An exposed patch of prolines and other nonpolar side chains, bordered by charged residues, poses a chemical problem: a binder must cover the greasy surface while accommodating the charges around it. Here that patch lay on a BadF/BadG/BcrA/BcrD type ATPase domain-containing protein from Thermotogota, and the binder was a 94-residue minibinder. All structures and outcomes are model predictions, and experiments might show different effects on binding.

Target sequence: MKVMGIDGGGTLLSASIFDGSSFEKETFDFSSNLSVVQYENLVELLENLKSHLGVPDALVASFSGAGDPVRKATLERALNDVFPNSYREIITDVEGVYRSCFPEGYGVVVIAGTGSVVYGKNSEGEPSRAGGWGHLFDDEGSAFWISKELIRYALKHRDGLIPPDPIFQKMLDHFNLNSLESLANLQLSGDFKAKIASFTEIALKDPSPLVFTIIKEASELLSEMISVVLKKTGSSRIILSGGCFKSPLYSRKIIEKFPDSDVEIFNDRTDLYIARELFQRLKR

Starting binder: MKKLSKKEIEKEIDKLVKELNKEFKKKAKKWAEKNLDPETYLEALDDDNLNIDEDLAREFLEYMYDEGKSEDEILEELDAFLNIQIYRFKEKFK

Predicted complex (target, then binder):
Amino acid sequence: MKVMGIDGGGTLLSASIFDGSSFEKETFDFSSNLSVVQYENLVELLENLKSHLGVPDALVASFSGAGDPVRKATLERALNDVFPNSYREIITDVEGVYRSCFPEGYGVVVIAGTGSVVYGKNSEGEPSRAGGWGHLFDDEGSAFWISKELIRYALKHRDGLIPPDPIFQKMLDHFNLNSLESLANLQLSGDFKAKIASFTEIALKDPSPLVFTIIKEASELLSEMISVVLKKTGSSRIILSGGCFKSPLYSRKIIEKFPDSDVEIFNDRTDLYIARELFQRLKR
Amino acid sequence: MKKLSKKEIEKEIDKLVKELNKEFKKKAKKWAEKNLDPETYLEALDDDNLNIDEDLAREFLEYMYDEGKSEDEILEELDAFLNIQIYRFKEKFK
Repeated sequence: MKVMGIDGGGTLLSASIFDGSSFEKETFDFSSNLSVVQYENLVELLENLKSHLGVPDALVASFSGAGDPVRKATLERALNDVFPNSYREIITDVEGVYRSCFPEGYGVVVIAGTGSVVYGKNSEGEPSRAGGWGHLFDDEGSAFWISKELIRYALKHRDGLIPPDPIFQKMLDHFNLNSLESLANLQLSGDFKAKIASFTEIALKDPSPLVFTIIKEASELLSEMISVVLKKTGSSRIILSGGCFKSPLYSRKIIEKFPDSDVEIFNDRTDLYIARELFQRLKR
Repeated sequence: MKKLSKKEIEKEIDKLVKELNKEFKKKAKKWAEKNLDPETYLEALDDDNLNIDEDLAREFLEYMYDEGKSEDEILEELDAFLNIQIYRFKEKFK
């Protein structure tokens, strides 16, 4: 029996096939957010996956955007076309992280990568969620949100509304731009969410006064969502996942707000864990 | 530049936070007096509004000292920090 796990929650697609004792693994340069992926490109990606890893008896696909019925149906169609004889499960990226971190027990997962969401289950397995509504209306505390706020301040400075901050030049260097007003053009790119979010890593490595101010706000917004979900689950376990939490400066702000909780950071590939979890369920 | 002990750094941070808050109050109050109607001005003077975020200022300064920044670099970036706090105060009461 071979089981495949697919992690479509990041800027790369990761996939693993598990045979009960070992993993074969692949990564692909592909944005796997279902909100931007065309069906044909998804089929091409899955065919490429099949050519490298083979055909599993069962698979579980964890994708950003899989919470939307239309996008989930598109992914189901593509998986059925490429893997018609495999048992298939489709879950959200946050459920993928949850299954990876809570094979036993229950608690809360916090994703702060390109986007953000807080998700948990109580002792009865009943889910609760805060955030995760997308970059136009939400994603507070995410890499995209932090960079967007920094860009917003940079444009205010261009307009003469605020004084300069050292981060603005680093922003221009990162995006390979010659002027602050050119930052507005980033929103015109087809991959603008990931592109804009990419600056947050740089900002967190060498933070300016503005960055400190913005990440305080980001951490407060995330902490409010964490508090709501934590209360609903009745748990004292919190898992922090996503690129933002690779920064001790940022993760510490969350940890400090929850001194009565067991807070852990998870930065591993979920494809491995969800493949093994499905294998163990099917073996029983 | 002189290497400060941990205790000397903490004392300098305490001093700088106090000076920063004093300058913030001076500039924010002057702006509020000139730009806000009397009822909003009185609201802006409340202690909840007329103070910098001292914990954030301390965290920023601790970071700067831990990174080994020069005194001149610290003062320059502290001025940038002050101006951001003033801007956010203005936005709250605009």

Each trial mutated the template, meaning the best design so far, and was compared with it. Residues numbered up to 94 belong to the binder, and all higher numbers to the target.

## Trial 1: position 84

The mutation p.Ile84Thr left predicted affinity essentially unchanged. In binder helix 4, isoleucine had touched the target's Pro209, Leu210 and Thr213, whereas the smaller, more polar threonine reached only Thr213. The lost contacts apparently mattered little in this design. The template kept isoleucine.

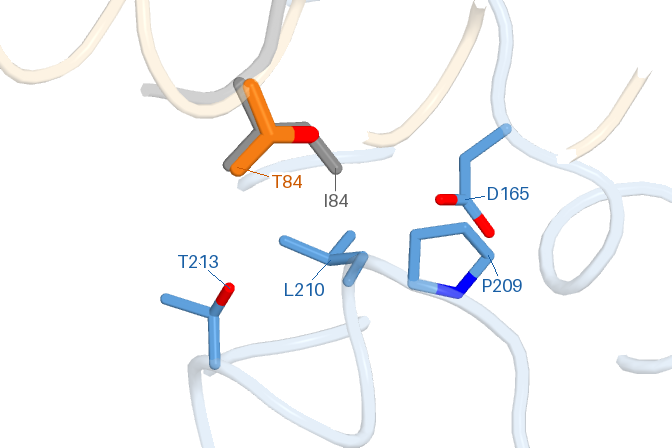
Binder p.Ile84Thr near target Pro209, Leu210 and Thr213, with the old side chain gray, the new one orange and target residues blue. In every panel, a dashed line is a polar contact in that particular model; only those that persist from model to model count as bonds in the text.

## Trial 2: position 60

Predicted affinity fell with p.Phe60Asp. From binder helix 3, phenylalanine had rested against the target's Pro209 and Phe212. Aspartate still touched both, but a carboxylate is costly to strip of water and probably made a poor partner for these nonpolar rings.

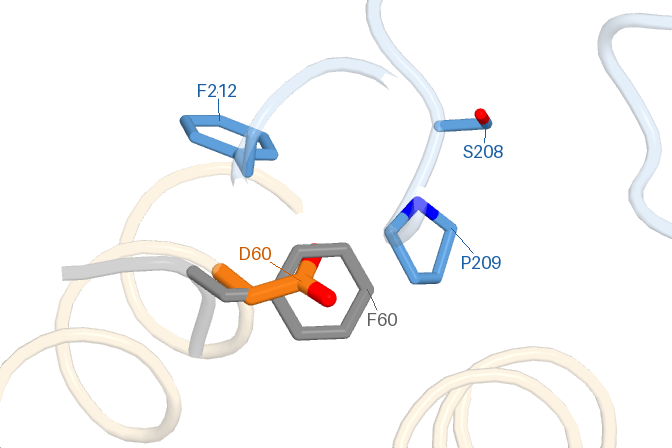
Binder p.Phe60Asp beside target Ser208, Pro209 and Phe212.

## Trial 3: position 60

The mutation p.Phe60Tyr was computed to be unfavorable. Tyrosine retained the contacts with target Pro209 and Phe212 and added Ser208, so lost contacts did not explain the result. Its hydroxyl may have been unwelcome in a largely nonpolar spot.

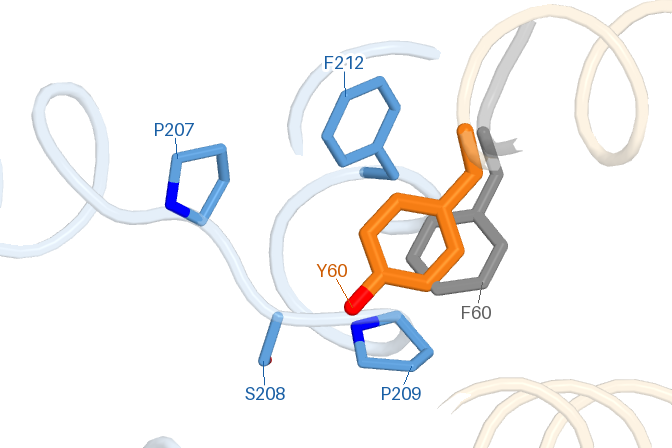
Binder p.Phe60Tyr among target Pro207, Ser208, Pro209 and Phe212.

## Trial 4: position 83

With p.Asn83Gly came a predicted gain. Asparagine in helix 4 had leaned on the target's Pro163, which glycine only grazed. Removing a polar amide from beside the proline may have eased the fit, even though glycine usually destabilizes helices. This design became the template.

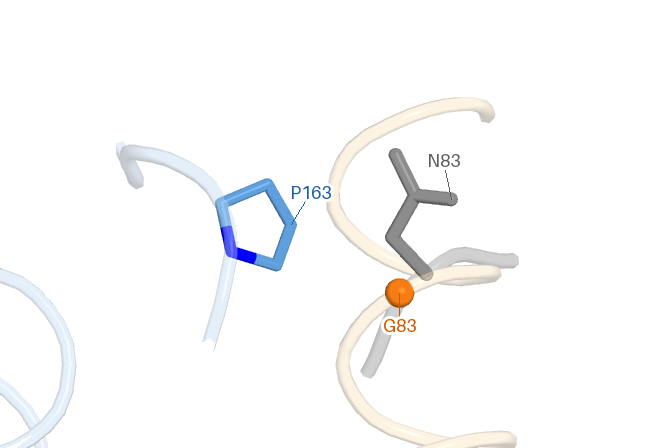
Binder p.Asn83Gly opposite target Pro163.

## Trial 5: positions 53 and 56

Together, p.Asp53Tyr and p.Leu56Gln greatly underperformed in silico. Asp53, in a binder loop, had formed a salt bridge with target Lys216, while tyrosine found no lasting partner. Leu56 in helix 3 had covered Phe212, Thr213 and Lys216, of which glutamine kept only the lysine. Losing either the charge pair or the nonpolar cover could have been responsible.

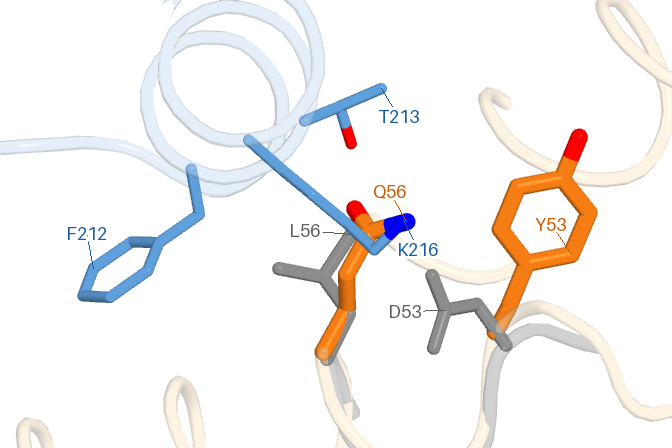
Binder p.Asp53Tyr and p.Leu56Gln near target Phe212, Thr213 and Lys216.

## Trial 6: positions 77 and 81

Predicted affinity rose with p.Glu77Arg and p.Phe81Trp, both in helix 4. Arginine lay against target Pro166 and Pro209, as glutamate had. Tryptophan preserved phenylalanine's contact with Pro209 and added a hydrogen bond to Thr213, which its indole NH makes possible.

Elsewhere, binder Tyr63 gained a hydrogen bond to Asp206, Tyr87 lost one to Lys156, and Ile84 shifted from Pro209 toward Tyr153. Neither mutation was tested alone, so the credit belonged to the pair. Both joined Gly83 in the template.

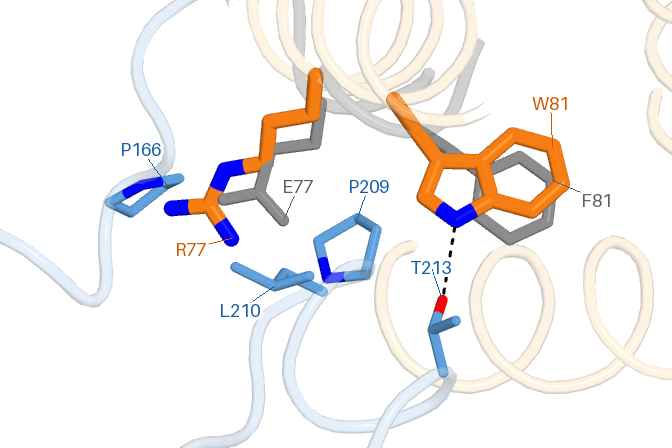
Binder p.Glu77Arg and p.Phe81Trp beside target Pro166, Pro209, Leu210 and Thr213.

## Trial 7: positions 56 and 84

Combining p.Leu56Val with p.Ile84Asp produced a large predicted loss. The complex could not be modelled reliably, so the new contacts were unknown. In the template, Leu56 covered target Phe212, Thr213 and Lys216, and Ile84 sat among Tyr153, Ile162, Pro163 and Leu210. Shortening one side chain and charging the other plausibly disturbed both patches.

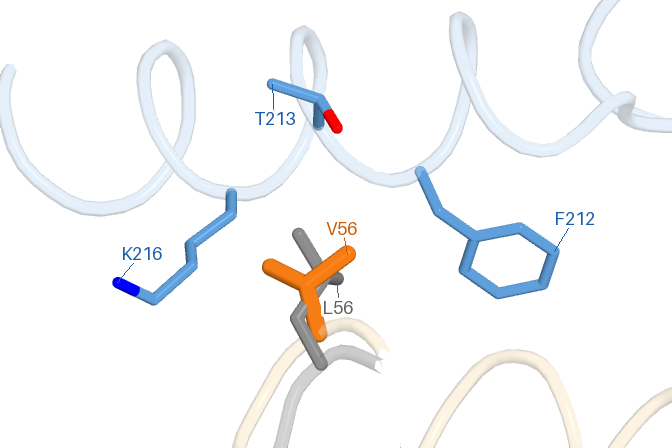
Binder p.Leu56Val with target Phe212, Thr213 and Lys216.

## Trial 8: position 56

Predicted affinity dropped sharply with p.Leu56Met. Methionine touched the same target residues as leucine, but binder Asp53 lost its close contact with Lys216, and Asp53 and Glu59 ended up near the like charges of Glu220 and Glu256. Leucine's branched shape may have seated this region in a way that a flexible chain could not.

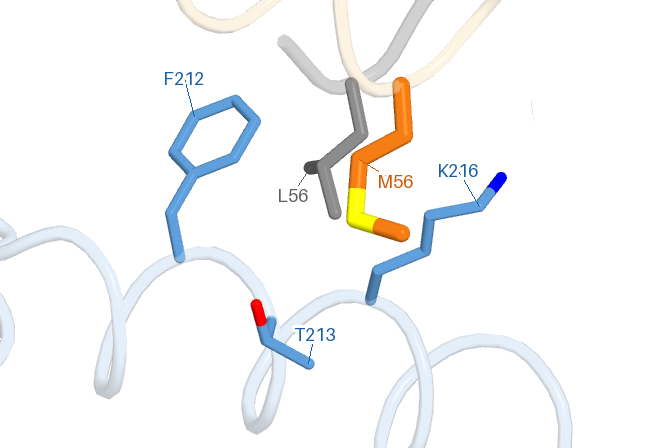
Binder p.Leu56Met against target Phe212, Thr213 and Lys216.

## Trial 9: position 63

The mutation p.Tyr63Val was computed to be strongly unfavorable. Tyrosine in helix 3 had touched target Pro207 and Phe212 while hydrogen bonding to Asp206. Valine kept only Phe212, presumably being too short to span that surface.

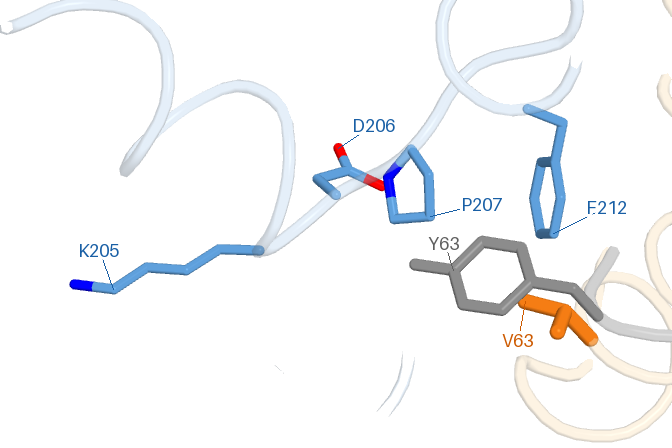
Binder p.Tyr63Val near target Asp206, Pro207 and Phe212.

## Trial 10: positions 87 and 88

A large predicted loss followed p.Tyr87Phe and p.Arg88Thr in helix 4. Phenylalanine maintained tyrosine's contacts with target Lys156, Leu161 and Ile162 and added Tyr153. Threonine made no persistent contact, giving up arginine's hydrogen bond to Tyr153 and salt bridge with Glu217. That made position 88 the likelier cause, though it was not isolated.

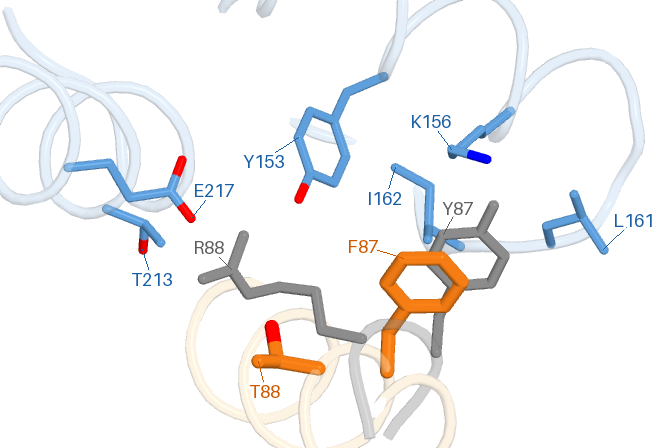
Binder p.Tyr87Phe and p.Arg88Thr with target Tyr153, Lys156, Leu161, Ile162 and Glu217.

## Trial 11: positions 53 and 80

The design carrying p.Asp53Leu and p.Ala80Met underperformed in silico by a wide margin. Leucine only brushed target Lys216 and could not form the salt bridge. In helix 4, methionine traded alanine's contact with Pro163 for Pro166 and Pro209, while binder Arg77 lost Pro166. The missing charge, the added bulk or both may have been to blame.

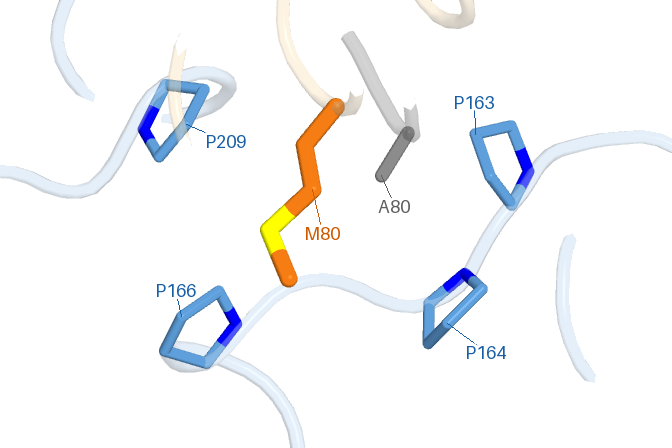
Binder p.Ala80Met among target Pro163, Pro164, Pro166 and Pro209.

## Trial 12: position 63

With p.Tyr63Thr, predicted affinity fell steeply. Like valine, threonine touched target Phe212 but missed Pro207 and the hydrogen bond to Asp206. A hydroxyl on a short side chain seemingly could not replace one held at the tip of an aromatic ring.

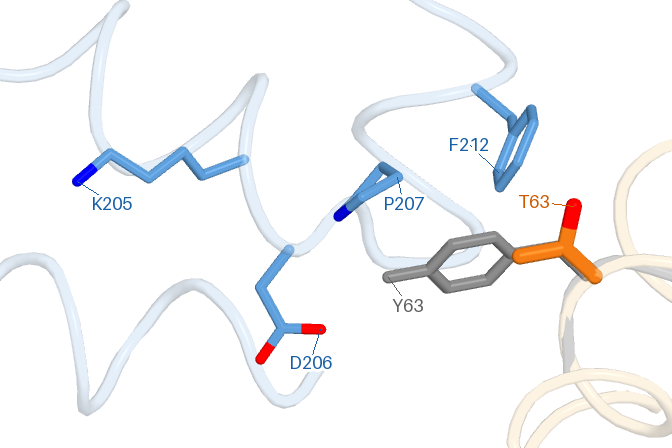
Binder p.Tyr63Thr near target Asp206, Pro207 and Phe212.

## Trial 13: positions 56 and 60

The exchange made by p.Leu56Phe and p.Phe60Leu was computed to be highly unfavorable. Each position kept its partners on the target, including the shared Phe212, although binder Asp53, Arg77 and Ile84 lost contacts. Since the composition was unchanged, the placement of each shape probably mattered more than overall hydrophobicity.

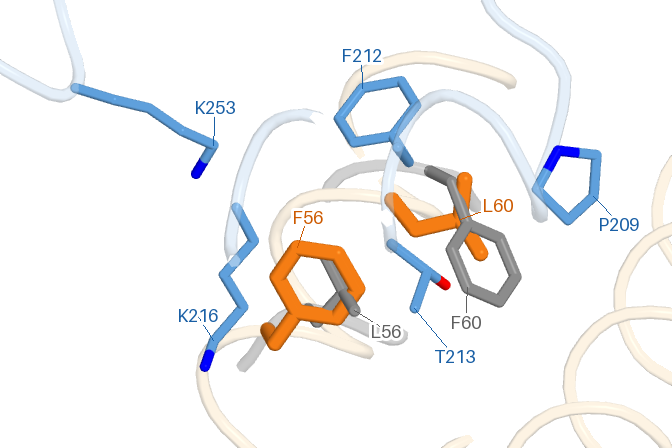
Binder p.Leu56Phe and p.Phe60Leu along target Pro209, Phe212, Thr213 and Lys216.

## Trial 14: position 56

The mutation p.Leu56Glu brought a large predicted loss. Glutamate hydrogen bonded to target Thr213 and still touched Lys216, but it left Phe212. As with methionine, binder Asp53 and Glu59 lay near acidic target residues. The new bond apparently could not compensate for leucine's nonpolar fit.

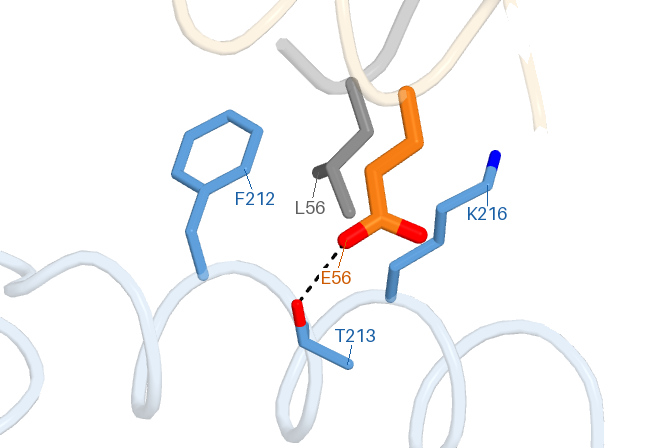
Binder p.Leu56Glu beside target Phe212, Thr213 and Lys216.

## Trial 15: position 60

On its own, p.Phe60Leu underperformed in silico. Leucine still met target Pro209 and Phe212, while binder Leu56 slipped off Thr213. Taken with aspartate and tyrosine, this suggested that the spot preferred a side chain both flat and nonpolar.

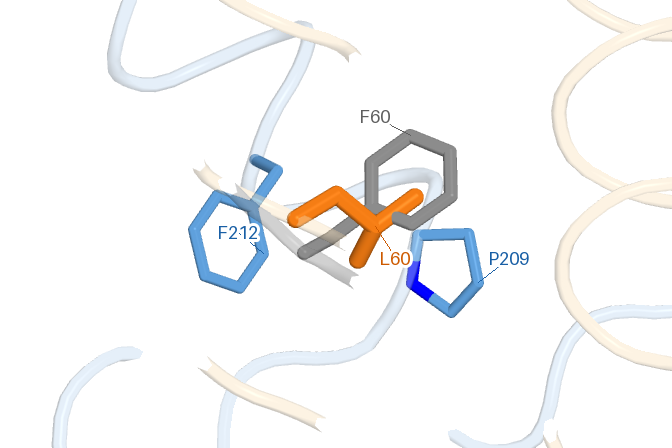
Binder p.Phe60Leu against target Pro209 and Phe212.

## Trial 16: positions 60 and 83

Predicted affinity declined markedly with p.Phe60Tyr and p.Gly83Val. Tyrosine kept its ring on target Pro209 and Phe212 and added a hydrogen bond to the Pro207 backbone, while valine made fuller contact with Pro163 than glycine had. Tyrosine alone had caused a smaller predicted loss on an earlier template, so crowding by valine may have contributed.

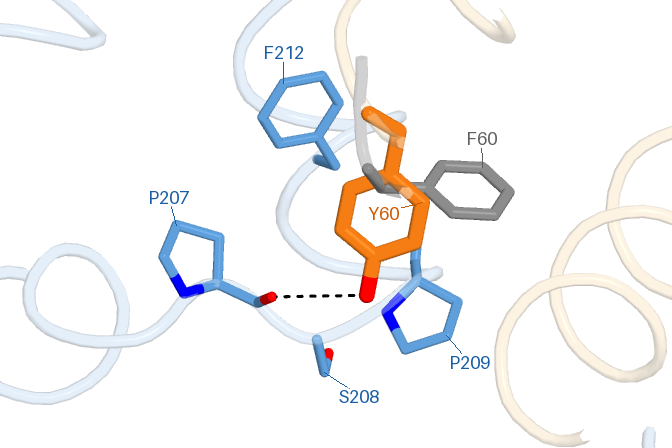
Binder p.Phe60Tyr with target Pro207, Ser208, Pro209 and Phe212.

## The resulting design

The best design overall came from trial 6 and carried p.Glu77Arg, p.Phe81Trp and p.Asn83Gly. It far outperformed the starting binder in silico, and its interface was predicted with confidence.

Final binder: MKKLSKKEIEKEIDKLVKELNKEFKKKAKKWAEKNLDPETYLEALDDDNLNIDEDLAREFLEYMYDEGKSEDEILERLDAWLGIQIYRFKEKFK

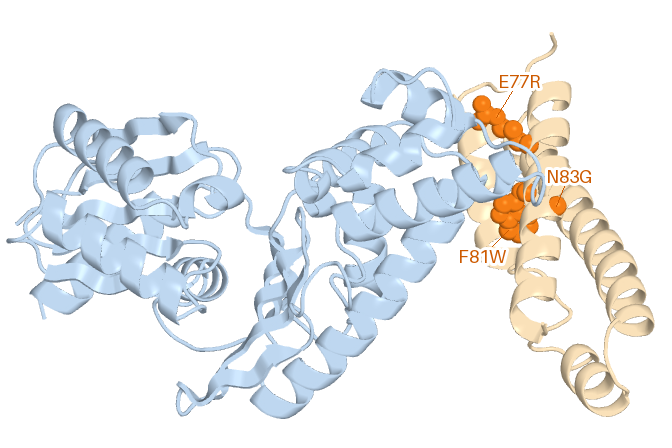
The whole final complex, with the target pale blue, the binder pale orange and side chains that differ from the start as orange spheres.

## What this target wants

Around the target's Phe212, the predictions favored three particular shapes on binder helix 3: branched leucine at 56, a nonpolar aromatic ring at 60, and tyrosine at 63, long enough to reach Asp206 and Pro207.

On helix 4, they favored glycine at 83 opposite Pro163, and Arg77 paired with Trp81 over Pro209. Ile84 and Tyr87 covered the nonpolar surface around Ile162, although threonine was tolerated at 84 in the starting design. At the edges, the predictions supported keeping acidic Asp53 against Lys216 and basic Arg88 against Glu217, with the caveat that both were changed only alongside other mutations.

They disfavored charge at 56 or 60, short side chains at 63 and, less certainly, bulk at 80 or 83. Even mild substitutions at 56 and 60 brought predicted losses, so matching shape appeared to count for more than adding contacts.